Designing a minibinder for Mesonia nicotinic acid mononucleotide adenyltransferase

The target is nicotinic acid mononucleotide adenyltransferase from Mesonia: MKNLILGTFLLAGITLFAQNTSPDFEQEDTLIRGTFYYEDGAVKQEGTYKDGKLHGQWVMYAPDGSKMAIAHYEKGKKVGLWFYYQDQGLTQINYTDNRVAEVSEWKDRNIVYSQSNN

The starting binder is: MEEIVKAFKKLLDEGKEEGEYEVNGKKFSFVKLPPPDDQFYYLVKASDNLYVIYYENENGKPVLKVKPIKR

Structure prediction before any mutation:
């Protein structure tokens, strides 16, 4: 069985130009903020945890820094408004405890579809 | 911290995802954080310090990382 660890105990800086792409975690009062990166160091996504669960707003970015998605969690469950950004449109989902309550779609800043599940 | 990391690795190998533990009189606790993607992260508390522990894929090989959480 070959050794899965190729170098020294410190492999940082060996092969990647963007060596500090590891996520950052910071304590913010009762929350832990996590920031995750692409290999080139651009922010890929960020958000918070509470009690070891996804909590609050989470944002996903494209490599150029534009937003791709905005999500909301509470106690690890999908809640509230979720936005998915597309080239010429936007999908909005309203969640209640992981369940889709409403879906709205816009194209060129106009709504083209809306469905409620109340 | 080195003793806690070794104990932590054994607990992961045993399939533990959370709990409170002790090694050589030193207490620690951990919980598996749900990933926003396919990567797994663990929040570890040892004494008054918080750490995130995770495996990072480096050239196809998993390397364990231990990072303290900033206040």
């Amino acid at each position: 069985m070959k050794n899965l660890i190729l170098g020294t105990f410190l492999l940082a800086g060996i092969t990647l130009f963007a060596q500090n792409t590891s996520p950052d975690f910071e304590q913010e009062d009762t929350l832990i903020r996590g920031t995750f990166y692409y290999e080139d160091g651009a922010v890929k996504q960020e958000g918070t945890y509470k009690d070891g669960k996804l909590h609050g707003q989470w944002v996903m970015y494209a490599p150029d820094g534009s937003k791709m998605a905005i999500a909301h969690y509470e106690k690890g469950k999908k809640v509230g408004l979720w936005f998915y950004y597309q080239d010429q449109g936007l999908t909005q989902i309203n969640y209640t405890d992981n369940r889709v309550a409403e879906v709205s779609e816009w194209k060129d800043r106009n709504i083209v579809y809306s469905q409620s599940n109340n | 911290m080195e003793e806690i990391v070794k104990a932590f690795k054994k607990l992961l190998d045993e399939g533990k995802e959370e709990g409170e533990y002790e090694v050589n009189g030193k207490k620690f606790s951990f919980v598996k954080l749900p990933p926003p993607d396919d990567q797994f992260y663990y929040l570890v508390k040892a004494s008054d310090n918080l750490y995130v522990i995770y495996y990072e894929n480096e050239n196809g090989k998993p390397v364990l990382k231990v990072k303290p959480i900033k206040r």

Every structure here is computed, and every binding outcome is inferred from those structures rather than measured.

1. Do the binder substitutions P36L and L50I bring about stronger binding than the starting design's? Yes, stronger binding is predicted, and this mutant becomes the reference, the design we build on and compare against. In a binder loop, Leu36 keeps proline's contacts with target Phe36, Gln45 and Trp58, reaches Leu54, and adds a backbone hydrogen bond to Gln45. On the fourth strand, Ile50 rests against target Ile32, which leucine only grazed. Fuller hydrophobic packing at either site could be responsible.

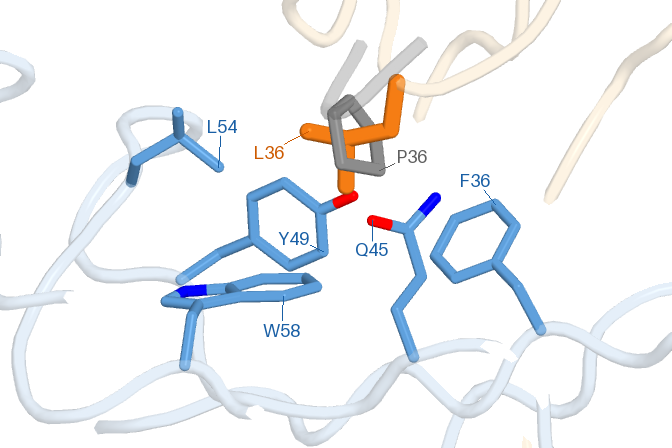
P36L is shown with the old side chain gray, the new one orange, and target Phe36, Gln45, Tyr49, Leu54 and Trp58 blue. Each close-up shows one of several predicted models, with close polar atoms joined by dashes; the text counts only contacts that most of the models share.

2. Can you tell me whether Y41F with I69N tends to improve or spoil binding? The pair is predicted to spoil it badly. In the reference, Tyr41 on the binder's third strand lies against target Pro23, Phe25 and Phe36, while binder Ile69 covers target Phe25, Gln27 and Ile32. The mutant cannot be placed reliably, so we cannot separate the loss of a hydroxyl from the arrival of a polar amide.

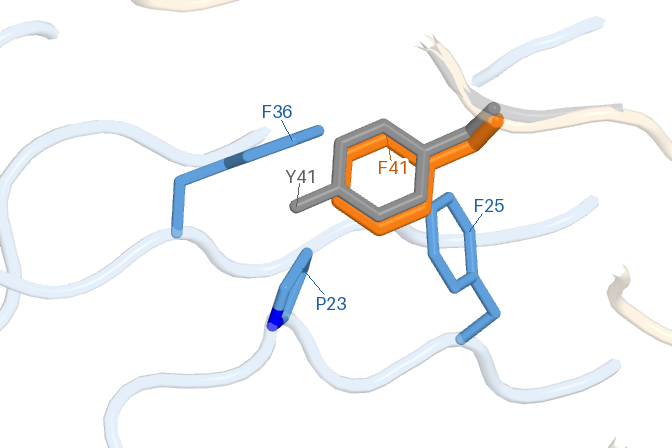
Y41F is overlaid on the reference pose beside target Pro23, Phe25 and Phe36.

3. Would you expect L33I to destabilise the complex? Yes, it is predicted to be less stable. The binder's loop residue Leu33 touches target Phe25, Tyr49 and Gly52; isoleucine keeps the rings but trades Gly52 for Phe36. Both side chains are hydrophobic and equal in size, which suggests that the position of the branch matters.

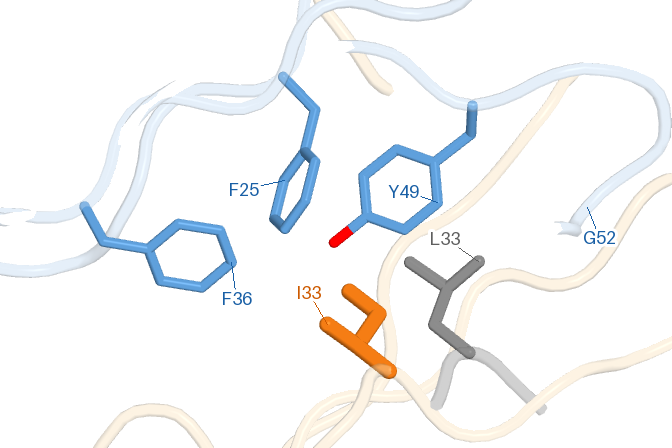
L33I appears among target Phe25, Phe36, Tyr49 and Gly52.

4. What do Y54R and I69P do to the strength of the complex? They weaken it greatly in the prediction, leaving no dependable pose. Binder Tyr54 only brushes target Ser22, whereas binder Ile69 sits against target Phe25, Gln27 and Ile32. Proline might disturb that packing and the backbone pairing next door, though the new arginine may share the blame.

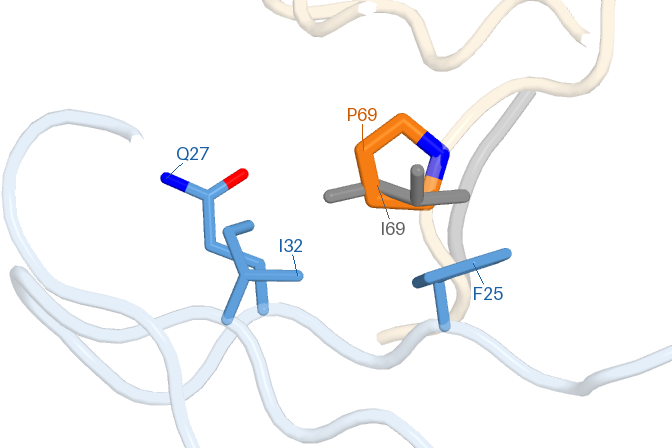
I69P is drawn with target Phe25, Glu26, Gln27 and Ile32.

5. Do K32F and Y41M give tighter binding than the reference? No, predicted binding falls sharply. Lys32, on the binder's second strand, hardly reaches target Gly52, so the likelier cost is removing the Tyr41 ring from target Pro23, Phe25 and Phe36. With simultaneous changes and no trustworthy arrangement to inspect, that remains an inference.

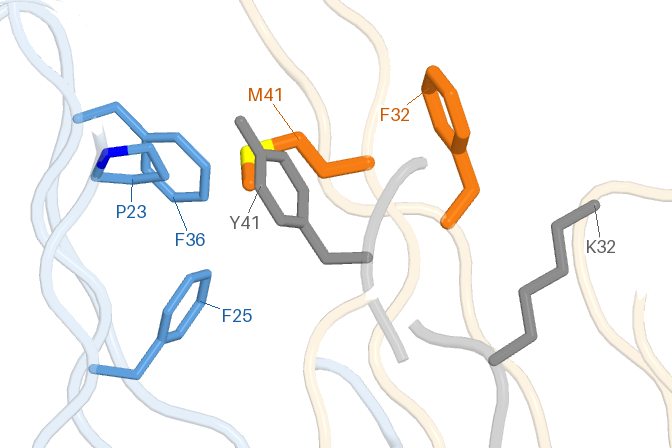
Y41M and K32F are shown with target Pro23, Phe25 and Phe36.

6. Would you say L33V with Y41E improves or spoils binding? It is predicted to spoil it severely, and the binder's placement becomes uncertain. Both original residues touch target Phe25. Valine shortens one side chain, while glutamate brings a charge to a largely aromatic surface; either could undermine the fit.

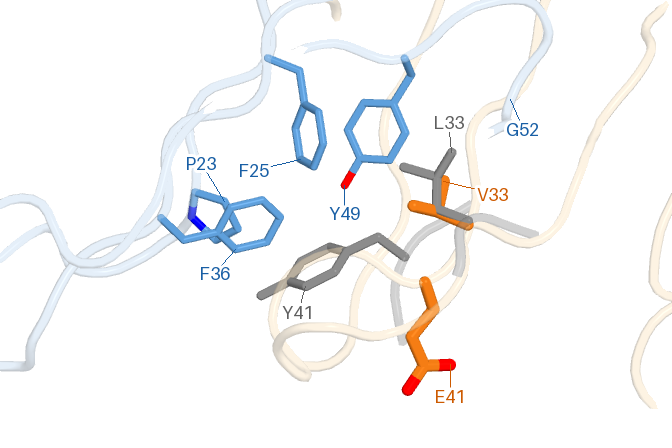
L33V and Y41E are overlaid on the reference pose with target Pro23, Phe25, Phe36, Tyr49 and Gly52.

7. Should we expect L36E to destabilise the complex? No, modelled stability stays about the same, and we keep leucine. The binder shifts, and glutamate gives up target Leu54 and Trp58 while still touching Phe36. It forms a salt bridge with target Lys44 and a hydrogen bond to Gln45, so polar contacts may repay the lost packing.

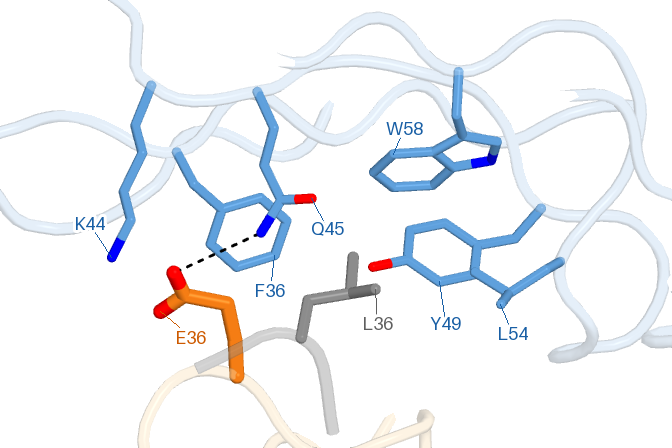
L36E appears with target Phe36, Lys44, Gln45, Tyr49, Leu54 and Trp58.

8. What does K70E do to the strength of the complex? It weakens the modelled complex. Near the binder's end, Lys70 makes a salt bridge with target Asp24 and backbone hydrogen bonds with Phe25 and Gln27. Glutamate preserves the backbone pairing but sets a negative charge beside Asp24, probably turning attraction into repulsion.

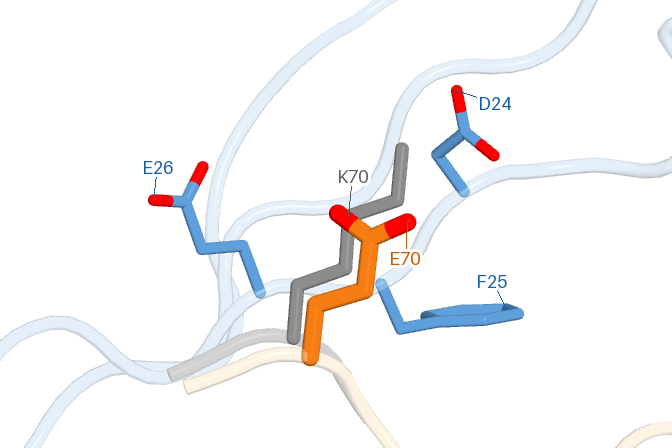
K70E is drawn beside target Asp24, Phe25 and Glu26.

9. Does E56Q bring about stronger binding? No, predicted binding roughly matches the reference, which stays unchanged. Glu56, on the binder's fourth strand, just skims target Ser22, and glutamine finds no lasting partner. This charge seems too peripheral to matter much.

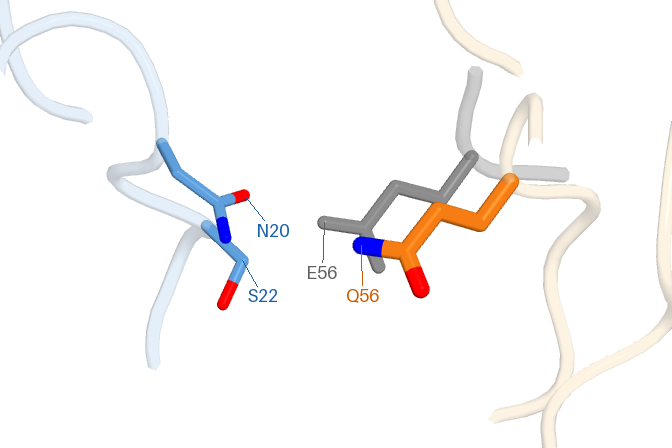
E56Q is shown with target Asn20 and Ser22.

10. Can you tell me whether L33F helps or harms binding? It is predicted to do great harm. No credible pose emerges, so there are no new contacts to read. A rigid ring may simply be too bulky for the space leucine fills among target Phe25, Tyr49 and Gly52, however attractive aromatic neighbours might seem.

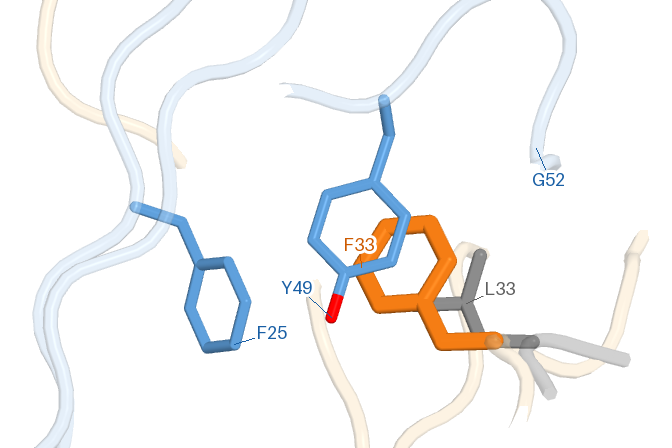
L33F appears with target Phe25, Tyr49 and Gly52.

11. Would you expect D37Q with I69M to destabilise the complex? Yes, the predicted loss is large, and the docking is unresolved. Glutamine cannot reproduce the salt bridge from binder Asp37 to target Lys44. Flexible methionine may also fit target Phe25, Gln27 and Ile32 less well than isoleucine does, but we cannot apportion the damage.

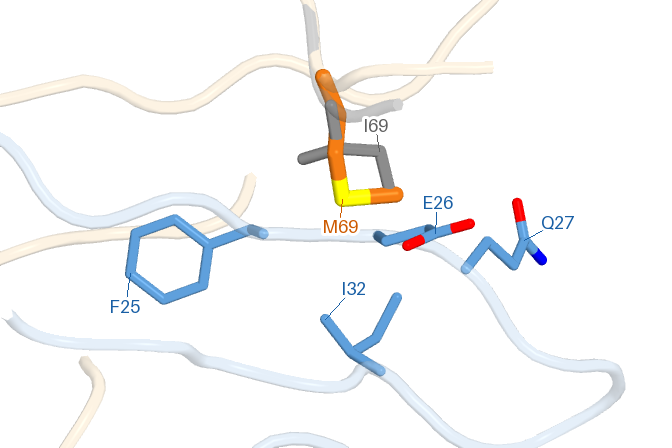
I69M is drawn with target Phe25, Glu26, Gln27 and Ile32.

12. What do L33M and K70Q do to the complex? They greatly weaken it in the prediction, and no reliable placement remains. Methionine lacks the branched shape that binder Leu33 presents to target Phe25, Tyr49 and Gly52, while glutamine lacks the charge that pairs with target Asp24. Either loss could contribute.

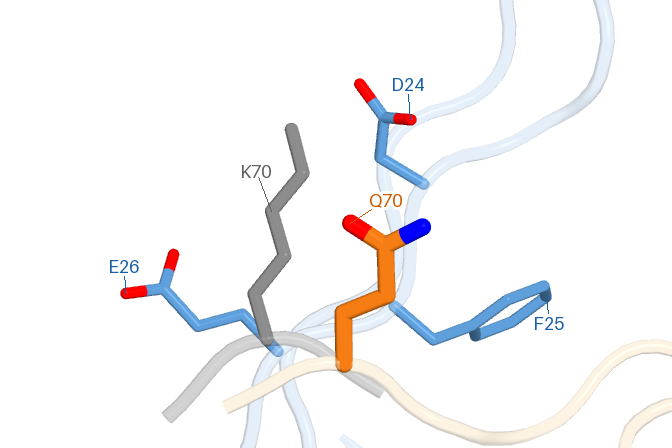
K70Q is shown beside target Asp24, Phe25 and Glu26.

13. Do V31K and K70R produce stronger binding than the reference? No, predicted binding weakens. Binder Lys31 keeps valine's contact with target Gly52 and adds Asp51. Binder Arg70 retains its backbone pairing, but the salt bridge to target Asp24 passes to binder Lys67. The pose shifts, and binder Leu36 loses its backbone hydrogen bond to target Gln45. Preserving a charge, it seems, need not preserve the geometry.

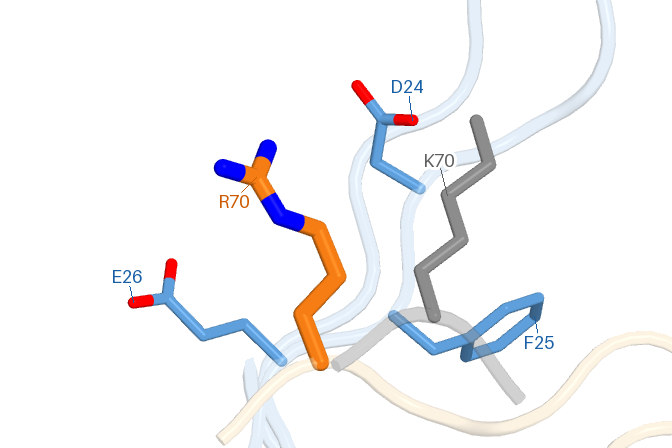
K70R appears with target Asp24, Phe25 and Glu26.

14. Would you say L36W tends to improve or spoil binding? It tends to spoil it, by prediction. Leucine contacts target Phe36, Gln45, Leu54 and Trp58, but tryptophan manages only Gln45, and binder Lys70 loses its salt bridge to target Asp24. The larger side chain apparently cannot settle into the hydrophobic patch.

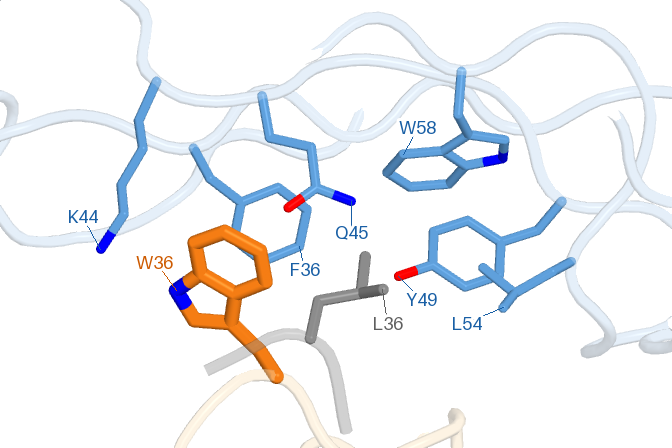
L36W is drawn with target Phe36, Lys44, Gln45, Tyr49, Leu54 and Trp58.

15. Should L33R with R71K destabilise the complex? Yes, computed stability drops steeply, with no convincing bound arrangement. The binder's terminal Arg71 scarcely meets target Glu26 and Gln27. Suspicion therefore falls mainly on position 33, where a long, charged side chain replaces a leucine nestled against target Phe25 and Tyr49, although this mutant does not isolate it.

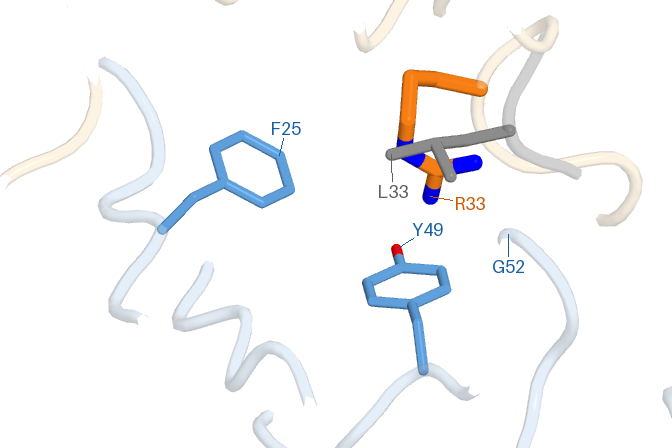
L33R is overlaid on the reference pose with target Phe25, Tyr49 and Gly52.

16. What do P34I and E56K do to the strength of the complex? Nothing notable is predicted, and neither is kept. Binder Pro34 rests on target Tyr49 and Leu54; isoleucine instead touches Lys53 and makes backbone hydrogen bonds with Tyr49 and Gly52. Binder Lys56 has no steady partner. The gains may be offset by losses, including the salt bridge from binder Asp37 to target Lys44.

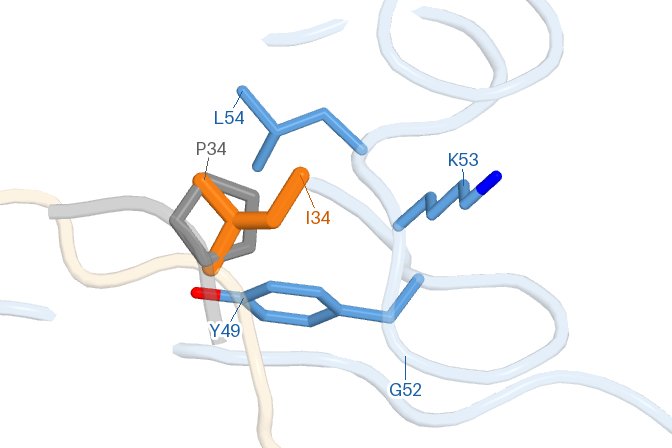
P34I is shown among target Tyr49, Gly52, Lys53 and Leu54.

17. Does P34M bring about stronger binding? Yes, much stronger binding is predicted, and this mutant becomes the reference. Unlike proline, methionine has a backbone NH, and its backbone pairs with target Gly52 while the residue lies against Leu54 and Gly76. Binder Leu43 also meets target Ile32, although some contacts elsewhere lapse, including the salt bridge to target Lys44. The isoleucine mutant gains the Gly52 bond and Ile32 contact too, so methionine's advantage plausibly comes from reaching Gly76 while holding Leu54.

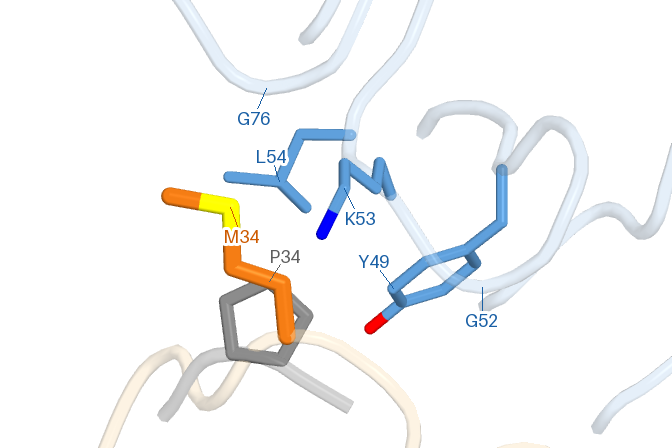
P34M appears with target Tyr49, Gly52, Lys53, Leu54 and Gly76.

18. Can you tell me whether F40V with R71K improves or spoils binding? It is predicted to improve it, and both substitutions join the reference. Neither phenylalanine nor valine at binder loop position 40 steadily touches the target, and Lys71 only grazes target Gln27, to which arginine makes a hydrogen bond. The contacts do not explain this gain.

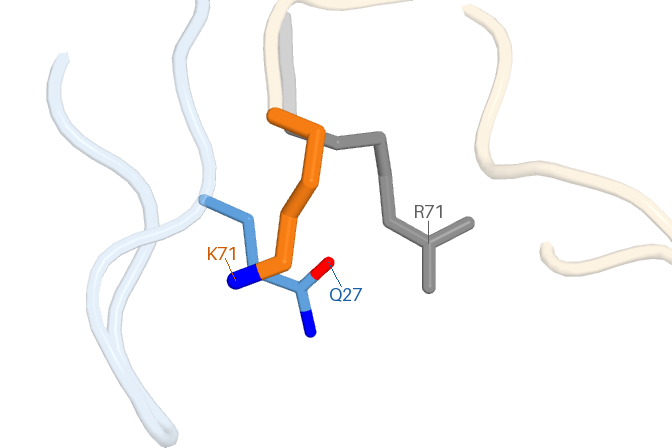
R71K is drawn beside target Gln27.

19. Would you expect L33T with Y41M to destabilise the complex? Yes, the modelled complex is far less stable. Binder Thr33 keeps target Tyr49 but loses Phe25 and Gly52, while binder Met41 loses target Pro23. The pose shifts, bringing binder Pro35 onto target Phe36 and Gln45 but pulling binder Met34 away from target Gly52, Leu54 and Gly76. Together, Leu33 and Tyr41 seem to position the neighbouring loop residues.

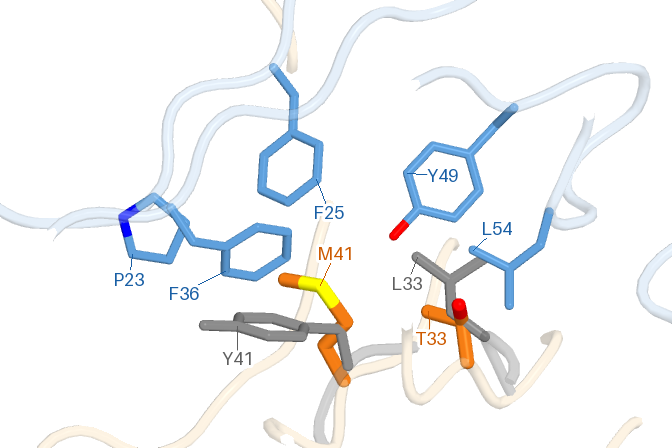
Y41M and L33T are shown with target Pro23, Phe25, Phe36, Tyr49 and Leu54, with the reference binder overlaid on the new pose.

The best design overall carries P34M, P36L, F40V, L50I and R71K, and is predicted to bind far better than the start: MEEIVKAFKKLLDEGKEEGEYEVNGKKFSFVKLMPLDDQVYYLVKASDNIYVIYYENENGKPVLKVKPIKK

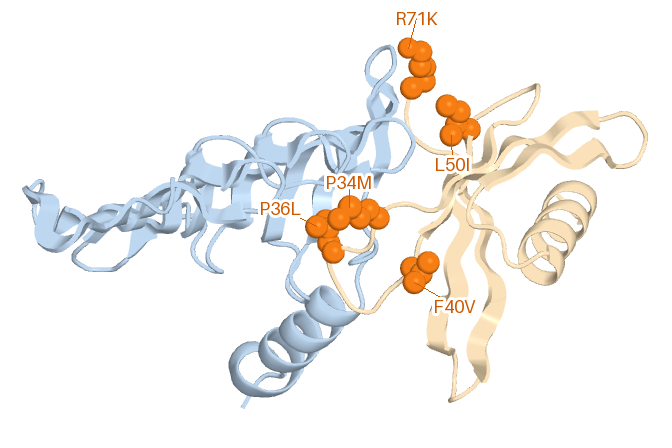
The whole final complex shows the target in pale blue and the binder in pale orange, with side chains that differ from the start as orange spheres.

What, then, does this target want from a binder? The predictions favor closely fitted hydrophobic side chains in the binder's loop: Leu33 against target Phe25, Tyr49 and Gly52; Met34 reaching target Leu54 and Gly76, with its backbone bonded to Gly52; and Leu36 on target Phe36, Leu54 and Trp58, though glutamate is tolerated there. They also favor keeping binder Tyr41 over target Pro23, Phe25 and Phe36, and binder Ile69 beside target Phe25 and Gln27, although neither is ever changed alone. Binder Lys70 pairs with the target's backbone and offers a positive charge to an acidic edge.

The predictions argue against reshaping binder Leu33, even to isoleucine, against tryptophan at position 36, and against a negative charge at position 70. On this surface, the shape and reach of a side chain appear to count for more than its bulk.